Minibinder design against nucleolar pre-ribosomal-associated protein 1

The target is nucleolar pre-ribosomal-associated protein 1 from Spirurina (named by orthology to a human protein), possibly just one domain of it.

Target sequence: MSFLVLKPTVDIENVPEFYKLFLSSTVQYHHKERQWILTLIADSLIEPYDYNVLQKRYVIKLCLSLFTSNMSTMETRKLVLIILRSALKHQSVAKDLFYRSNLQSWITVTAQQSTLSRWEKVFLCQLFITLYEHIKTFMMNETNQNDIKSKNQIALQQKICQMLSRKMKQMLDEVDDSGRAVWSKKLDDLISSDWSEKEVVENDNA

Starting binder sequence: MRRRLERRLEELDKEFRSFLEVAAIIMRFFMHDDGDDGSPRHERFVRRIYRRIRRFQGSFDEEYFELFERFIEEIFR

Predicted structure:
């Protein structure tokens, strides 16, 4: 039972072994290990603290780099997208991804790559929409503070959102996918939204 | 036919060893508490990772399940 003598030692010096699993291209079996790790990460992102652990260990940055790597399989890219979807369930995480990782720009540039499948491009569009729905909500709450500097920053971010949303809509229109109408409408909503106005209740009031 | 079965058994045993090695690397990587304050949130995260590793082992038969449980118990003593 030789594996039972493997006692894990929790220390910072074991961190390079984890990164070697992600970065090594020389061992053919490592793509199964990457899939295990990525699946565990996707399933373990429940609360914002979980994201903080990953972020402090550069796992988010590694996932984004892995997605664009020429050595990544389609399954690996799918798992990275699922991880991002899980992370984006929380507004505080979406805010960190927006400011620290510039995720909105990463998505729009990455979606233009010709090597991505239609499914991946649509998934990226969904992540973009989810990200900006959180950011819009955050920004509109800040508008109620009446700070001129905050209002100018919110107006700038609104214009950036509109510009990037138009690029994502142009990409989505070029994808021949039967489900795109739903996402195209949500992008139109982002393009036309006014972040300077407090939203009146949009739900049914009946 | 017997050679095919023997090779299949060797591959399963090798896969299980690889699984345990990766599991150990994952647990070492995440067990370190960044704050040293005995964070209950960190313990919840690590325990969740452990449960996911245990669930992922379901591609191995029950004989390996017992080995996995003993391996994890040794890690968390």

All structures and binding outcomes here are predictions, with no measured affinities behind them.

The first variant makes F16N in the binder's first helix, where F16 has no persistent contact with the target. Predicted binding is about the same, and the starting design is kept. N16 is not a contact residue either, although the binder settles differently and trades H42's hydrogen bond to target Y49 for one from binder D36.

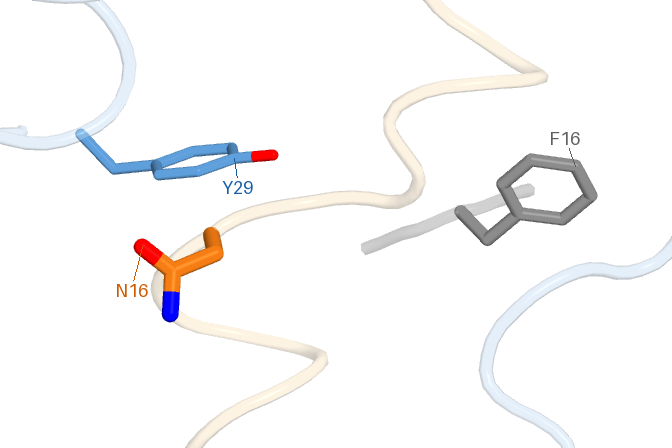
F16N near target Y29, with the old binder laid onto the new pose, the old side chain gray, the new one orange and target residues blue. In every panel, a dashed line is a polar contact in that particular model; the text follows the consensus of the predictions, so the two can differ.

E21L replaces another first-helix residue that makes no lasting contact. The variant is expected to bind about as well as the starting design and is set aside. The leucine finds no partner, so its added hydrophobicity seems to go unused.

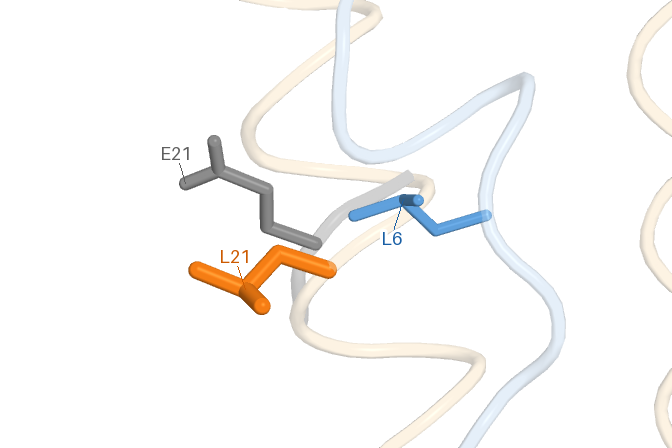
E21L, shown with target L6.

F29Y and R41Y come together. In the first helix, F29 lies against target V15, F18, Y19, R57 and V59 and makes a backbone hydrogen bond to R57, while R41 in the second helix rests on target Y49. This variant is expected to be a weaker binder and is dropped. It cannot be placed reliably on the target. A hydroxyl may fit poorly in the largely nonpolar site around position 29, but either tyrosine could be responsible.

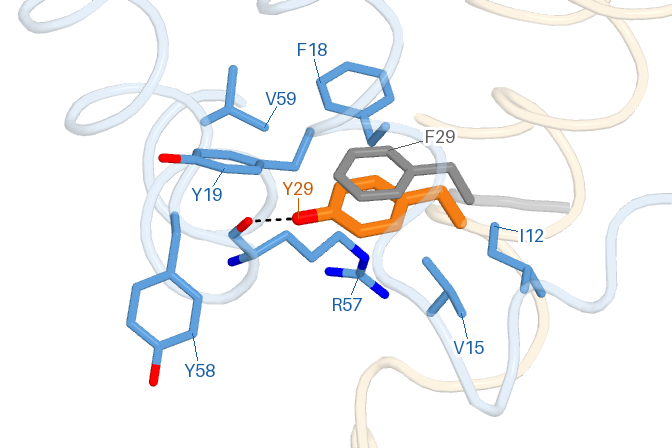
F29Y among target I12, V15, F18, Y19, R57, Y58 and V59.

F56M changes a second-helix residue that leans on target W36. A stronger binder is expected, and this becomes the best design so far. M56 reaches target L40 as well as W36, and binder E15 now also meets W36. Flexible methionine probably follows this hydrophobic surface better than a rigid ring does.

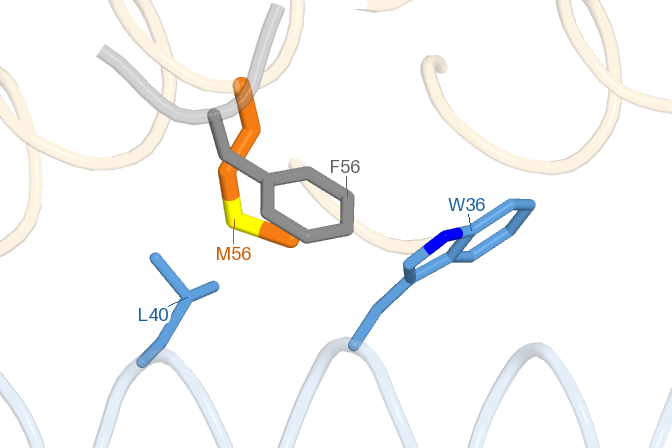
F56M beside target W36 and L40.

The next variant pairs R28T in the first helix with R48G in the second. R28 touches target P8, while R48 lies along target S44 and I46, hydrogen bonds to the S44 backbone and forms salt bridges with E47 and D50. The result is expected to be a much weaker binder and is discarded. Neither new residue holds a contact, and the binder moves on the target. Losing R48's charge pairing is a plausible cause, and glycine can also destabilize a helix, but R28T may contribute.

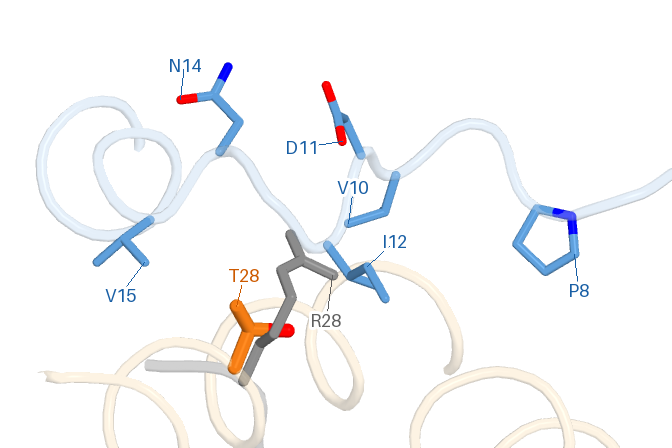
R28T with target P8, V10, D11, I12, N14 and V15.

R28M, R48N and R52H replace the same arginines along with second-helix R52, which sits against target D43. Predicted binding is far weaker than for the best design so far, and the mutations are not kept. No dependable binding mode emerges. Removing positive charge opposite the target's acidic D43, E47 and D50 could explain this, though no mutation is isolated.

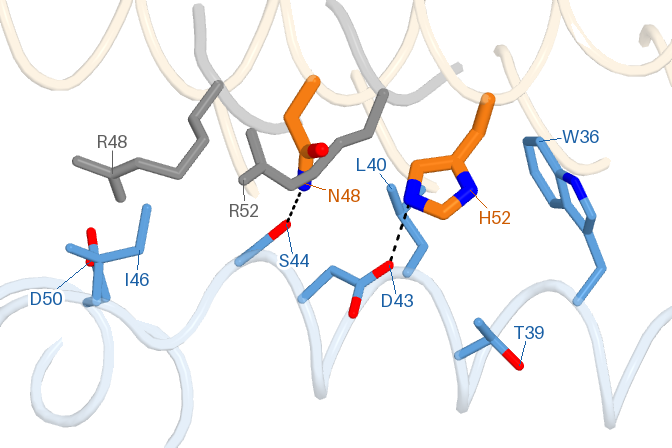
R52H and R48N facing target W36, T39, L40, D43, S44, I46 and D50.

F45V alters the second-helix residue that covers target D50 and V53. On its own, it is expected to make a much weaker binder, so F45 stays. The variant's position on the target is uncertain. Valine likely cannot span the surface that the ring covers.

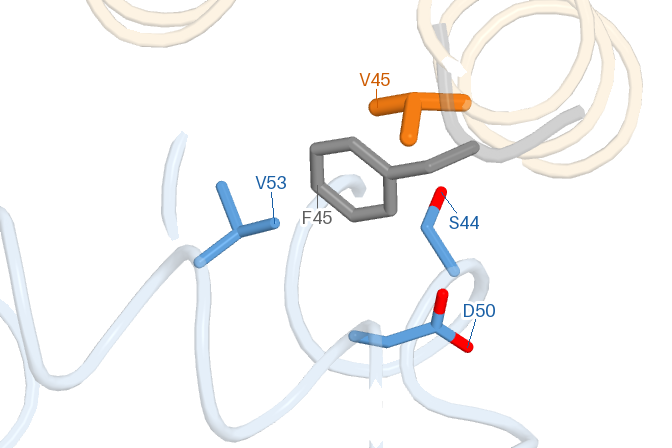
F45V near target S44, D50 and V53, with the variant laid onto the earlier design's pose.

One helical turn earlier, binder H42 hydrogen bonds to target Y49 and nestles against Y49 and V53. With H42W, expected binding falls sharply, and the mutation is rejected. There is no reliable complex to inspect, but tryptophan may be too bulky here and unable to reproduce histidine's hydrogen bond geometry.

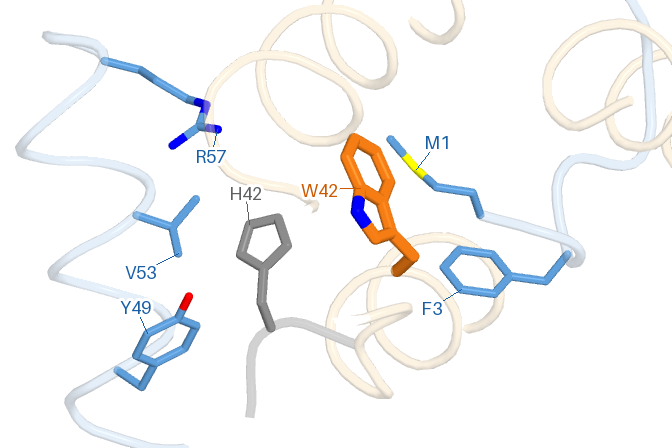
H42W with target M1, F3, Y49, V53 and R57, the variant laid onto the earlier design's pose.

I53L swaps a second-helix residue touching target L40 for its isomer. The variant is expected to be a stronger binder and joins F56M in the best design so far. L53 still touches L40, and binder I49 loses its contact with target S44, so the contacts do not explain the gain. Leucine's greater preference for helices may help.

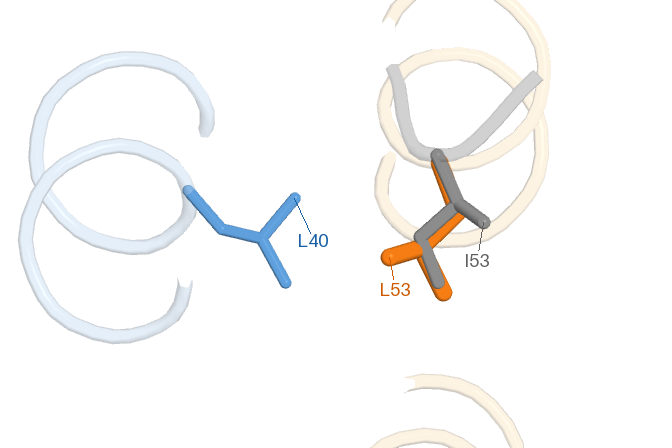
I53L next to target L40.

K14R and E21R both fall in the first helix, where K14 only grazes target Y29 and E21 has no regular partner. Together they are expected to give a stronger binder, and both are carried forward. R14 has no consistent contact, while R21 brushes target L21 and E33. Replacing a negative charge with a positive one near E33 may help, which would fit the neutral result for uncharged leucine, but the two mutations are not separated.

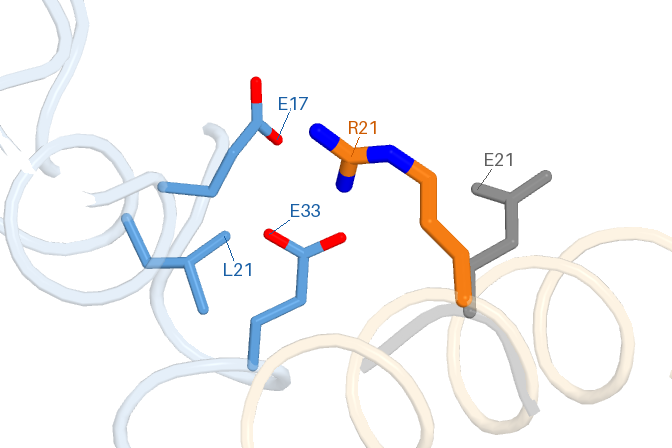
E21R with target E17, L21 and E33.

The next variant combines E15I, F29V and R54I. Binder E15 skims target W36, F29 now lies against target P16, F18, Y19, R57 and V59, and R54 in the second helix is out of contact. This set is expected to be a stronger binder and becomes the best design so far. I15 fits against target Y29, K32 and W36, and binder R14 also reaches Y29. V29 meets target I12, F18 and R57 and keeps the backbone hydrogen bond, while its neighbor F30 gains target F18. I54 stays off the target, and binder M56 loses W36. Better nonpolar packing along the first helix is a likely reason, though this variant alone cannot assign the credit.

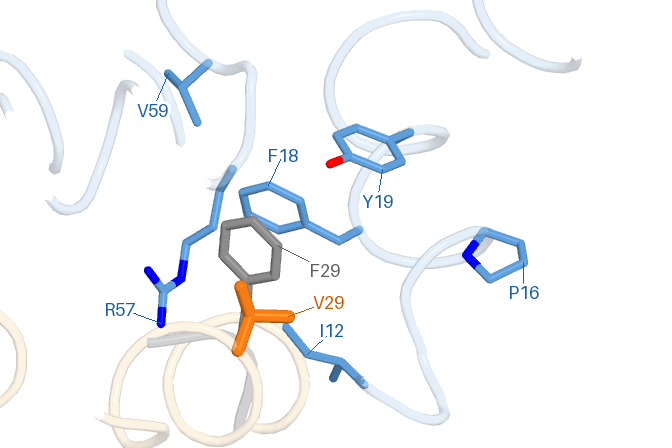
F29V among target I12, P16, F18, Y19, R57 and V59.

I49V and G58R are both in the second helix, where I49 touches target L40 and S44 and G58 touches nothing consistently. Little change in binding is expected, and neither is adopted. The shorter V49 gives up S44 but holds L40, and R58 finds no partner. The S44 contact at this position appears dispensable.

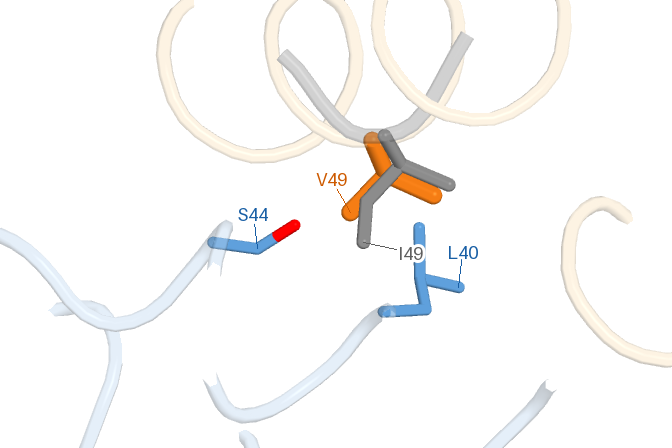
I49V beside target L40 and S44.

I15E restores the starting residue at a position where isoleucine contacts target Y29, K32 and W36. A weaker binder is expected, so I15 remains. The glutamate touches K32 and W36 and forms a salt bridge with K32, but both it and binder R14 lose Y29. This single reversal supports a role for I15 in the earlier gain, and suggests that nonpolar contact between these aromatic residues is worth more than an exposed salt bridge.

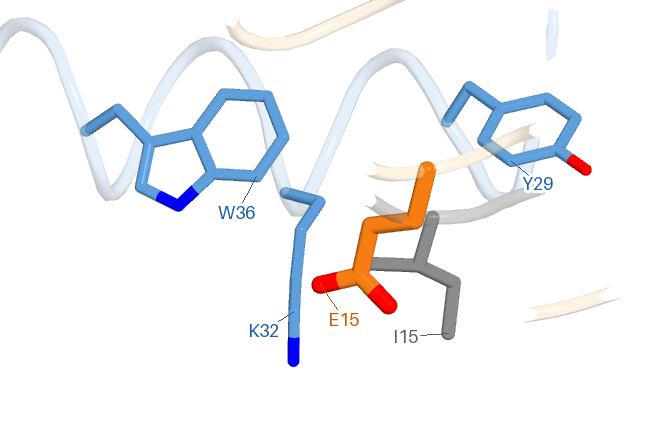
I15E with target Y29, K32 and W36.

F45I returns to the binder's ring over target D50 and V53. The variant is expected to be a far weaker binder and is discarded. As with valine, no convincing placement is found. Hydrophobicity alone seems insufficient: both replacements are smaller than phenylalanine, branch close to the backbone and lack its flat face.

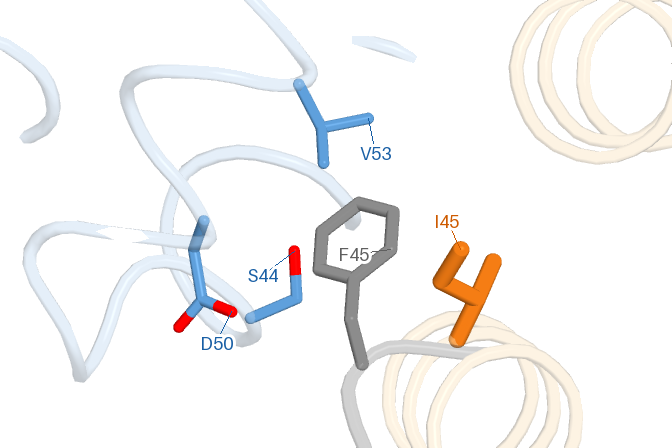
F45I near target S44, D50 and V53, with the variant laid onto the earlier design's pose.

In the first helix, S18A replaces a serine that hydrogen bonds to target E33 and touches W36. Predicted binding holds level, and the best design so far is unchanged. A18 keeps the W36 contact without the hydrogen bond, which suggests that the hydroxyl adds little.

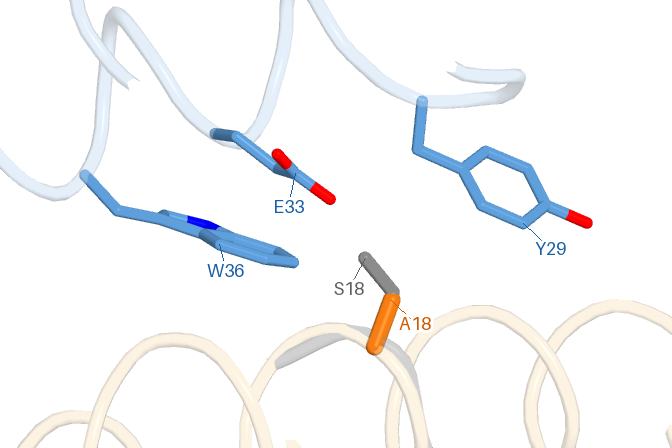
S18A with target Y29, E33 and W36.

I26A, D37E and Q57D are made together. First-helix I26 sits on target I37 and L40, whereas D37 in the loop and Q57 in the second helix make no lasting contacts. A much weaker binder is expected, and none of them is kept. A26 scarcely reaches I37 and L40, the new acidic residues stay out of contact, and the binder is displaced. A gap in the hydrophobic center of the interface is the likeliest cause, although I26A is not tested alone.

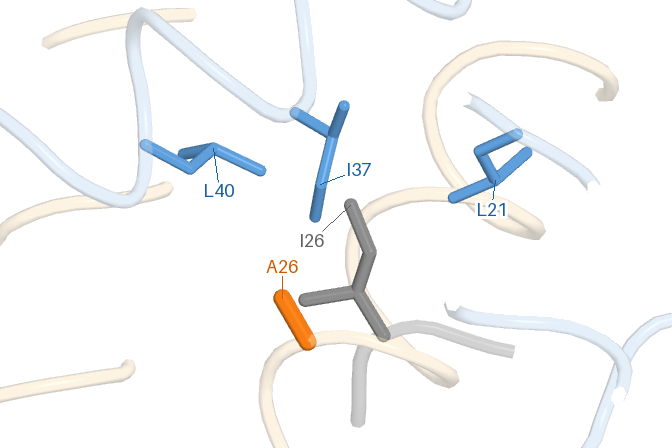
I26A facing target L21, I37 and L40.

R41D reverses the charge of the binder residue resting on target Y49. The variant is expected to be neither a stronger nor a weaker binder and is not adopted. D41 still touches Y49 but sits near the like charge of target E47, while binder F45 gains contact with Y49. Position 41 apparently does not need a positive charge.

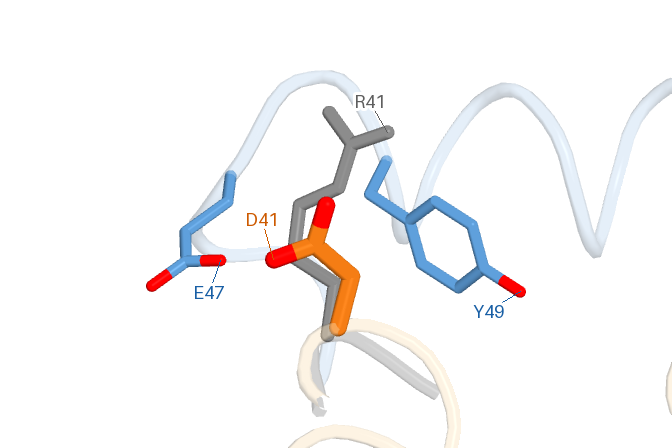
R41D near target E47 and Y49.

S18A and R41D are then combined, replacing the serine at target E33 and W36 and the arginine at target Y49. Expected binding again matches the best design so far, which is retained. A18 touches W36, and D41 touches Y49 close to E47, as each does alone. The two sites seem to tolerate change independently.

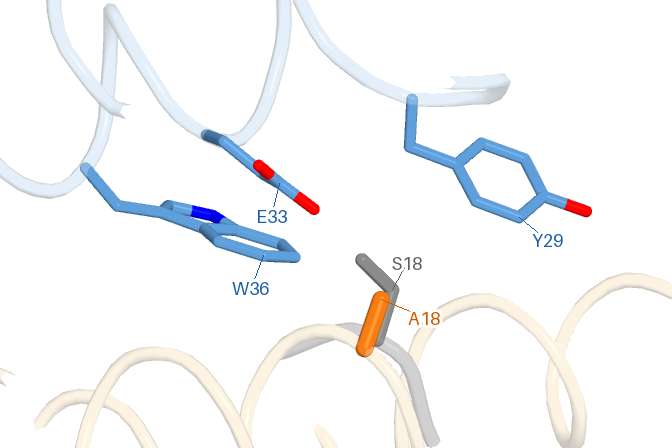
S18A in the combined variant, with target Y29, E33 and W36.

The best design overall carries K14R, E15I, E21R, F29V, I53L, R54I and F56M. It is expected to be a far stronger binder than the starting design, and its interface is modelled with confidence.

Final binder sequence: MRRRLERRLEELDRIFRSFLRVAAIIMRVFMHDDGDDGSPRHERFVRRIYRRLIRMQGSFDEEYFELFERFIEEIFR

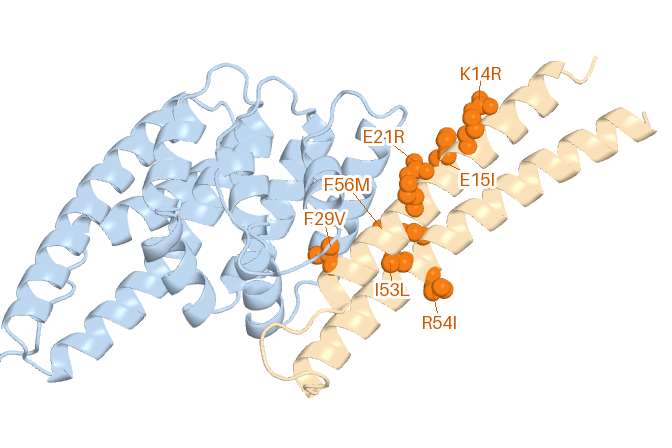
The whole final complex, with the target pale blue, the binder pale orange and side chains that differ from the start as orange spheres.

The predictions favor a binder that covers the target's hydrophobic surface around F18, W36, I37 and L40 with well-fitted nonpolar side chains. On the binder, that means isoleucine over glutamate at 15, leucine over isoleucine at 53 and methionine over phenylalanine at 56, and probably a side chain as large as isoleucine at 26. Valine suffices at 29, with its backbone bonded to target R57. At target Y49, D50 and V53, the predictions favor keeping binder H42 and the aromatic F45. They also point, less directly, to arginines at 48 and 52 opposite target D43, E47 and D50, and perhaps at 21, which forms a salt bridge with target E33 in the final model.

Binder positions 16, 18, 41, 49 and 58 tolerate the substitutions tried. The changes to avoid, on these predictions, are valine or isoleucine at 45, tryptophan at 42 and glutamate at 15. Tyrosines at 29 and 41, alanine at 26 and the loss of R28, R48 or R52 are also suspect, though they fare badly only as parts of combinations and are never tested singly.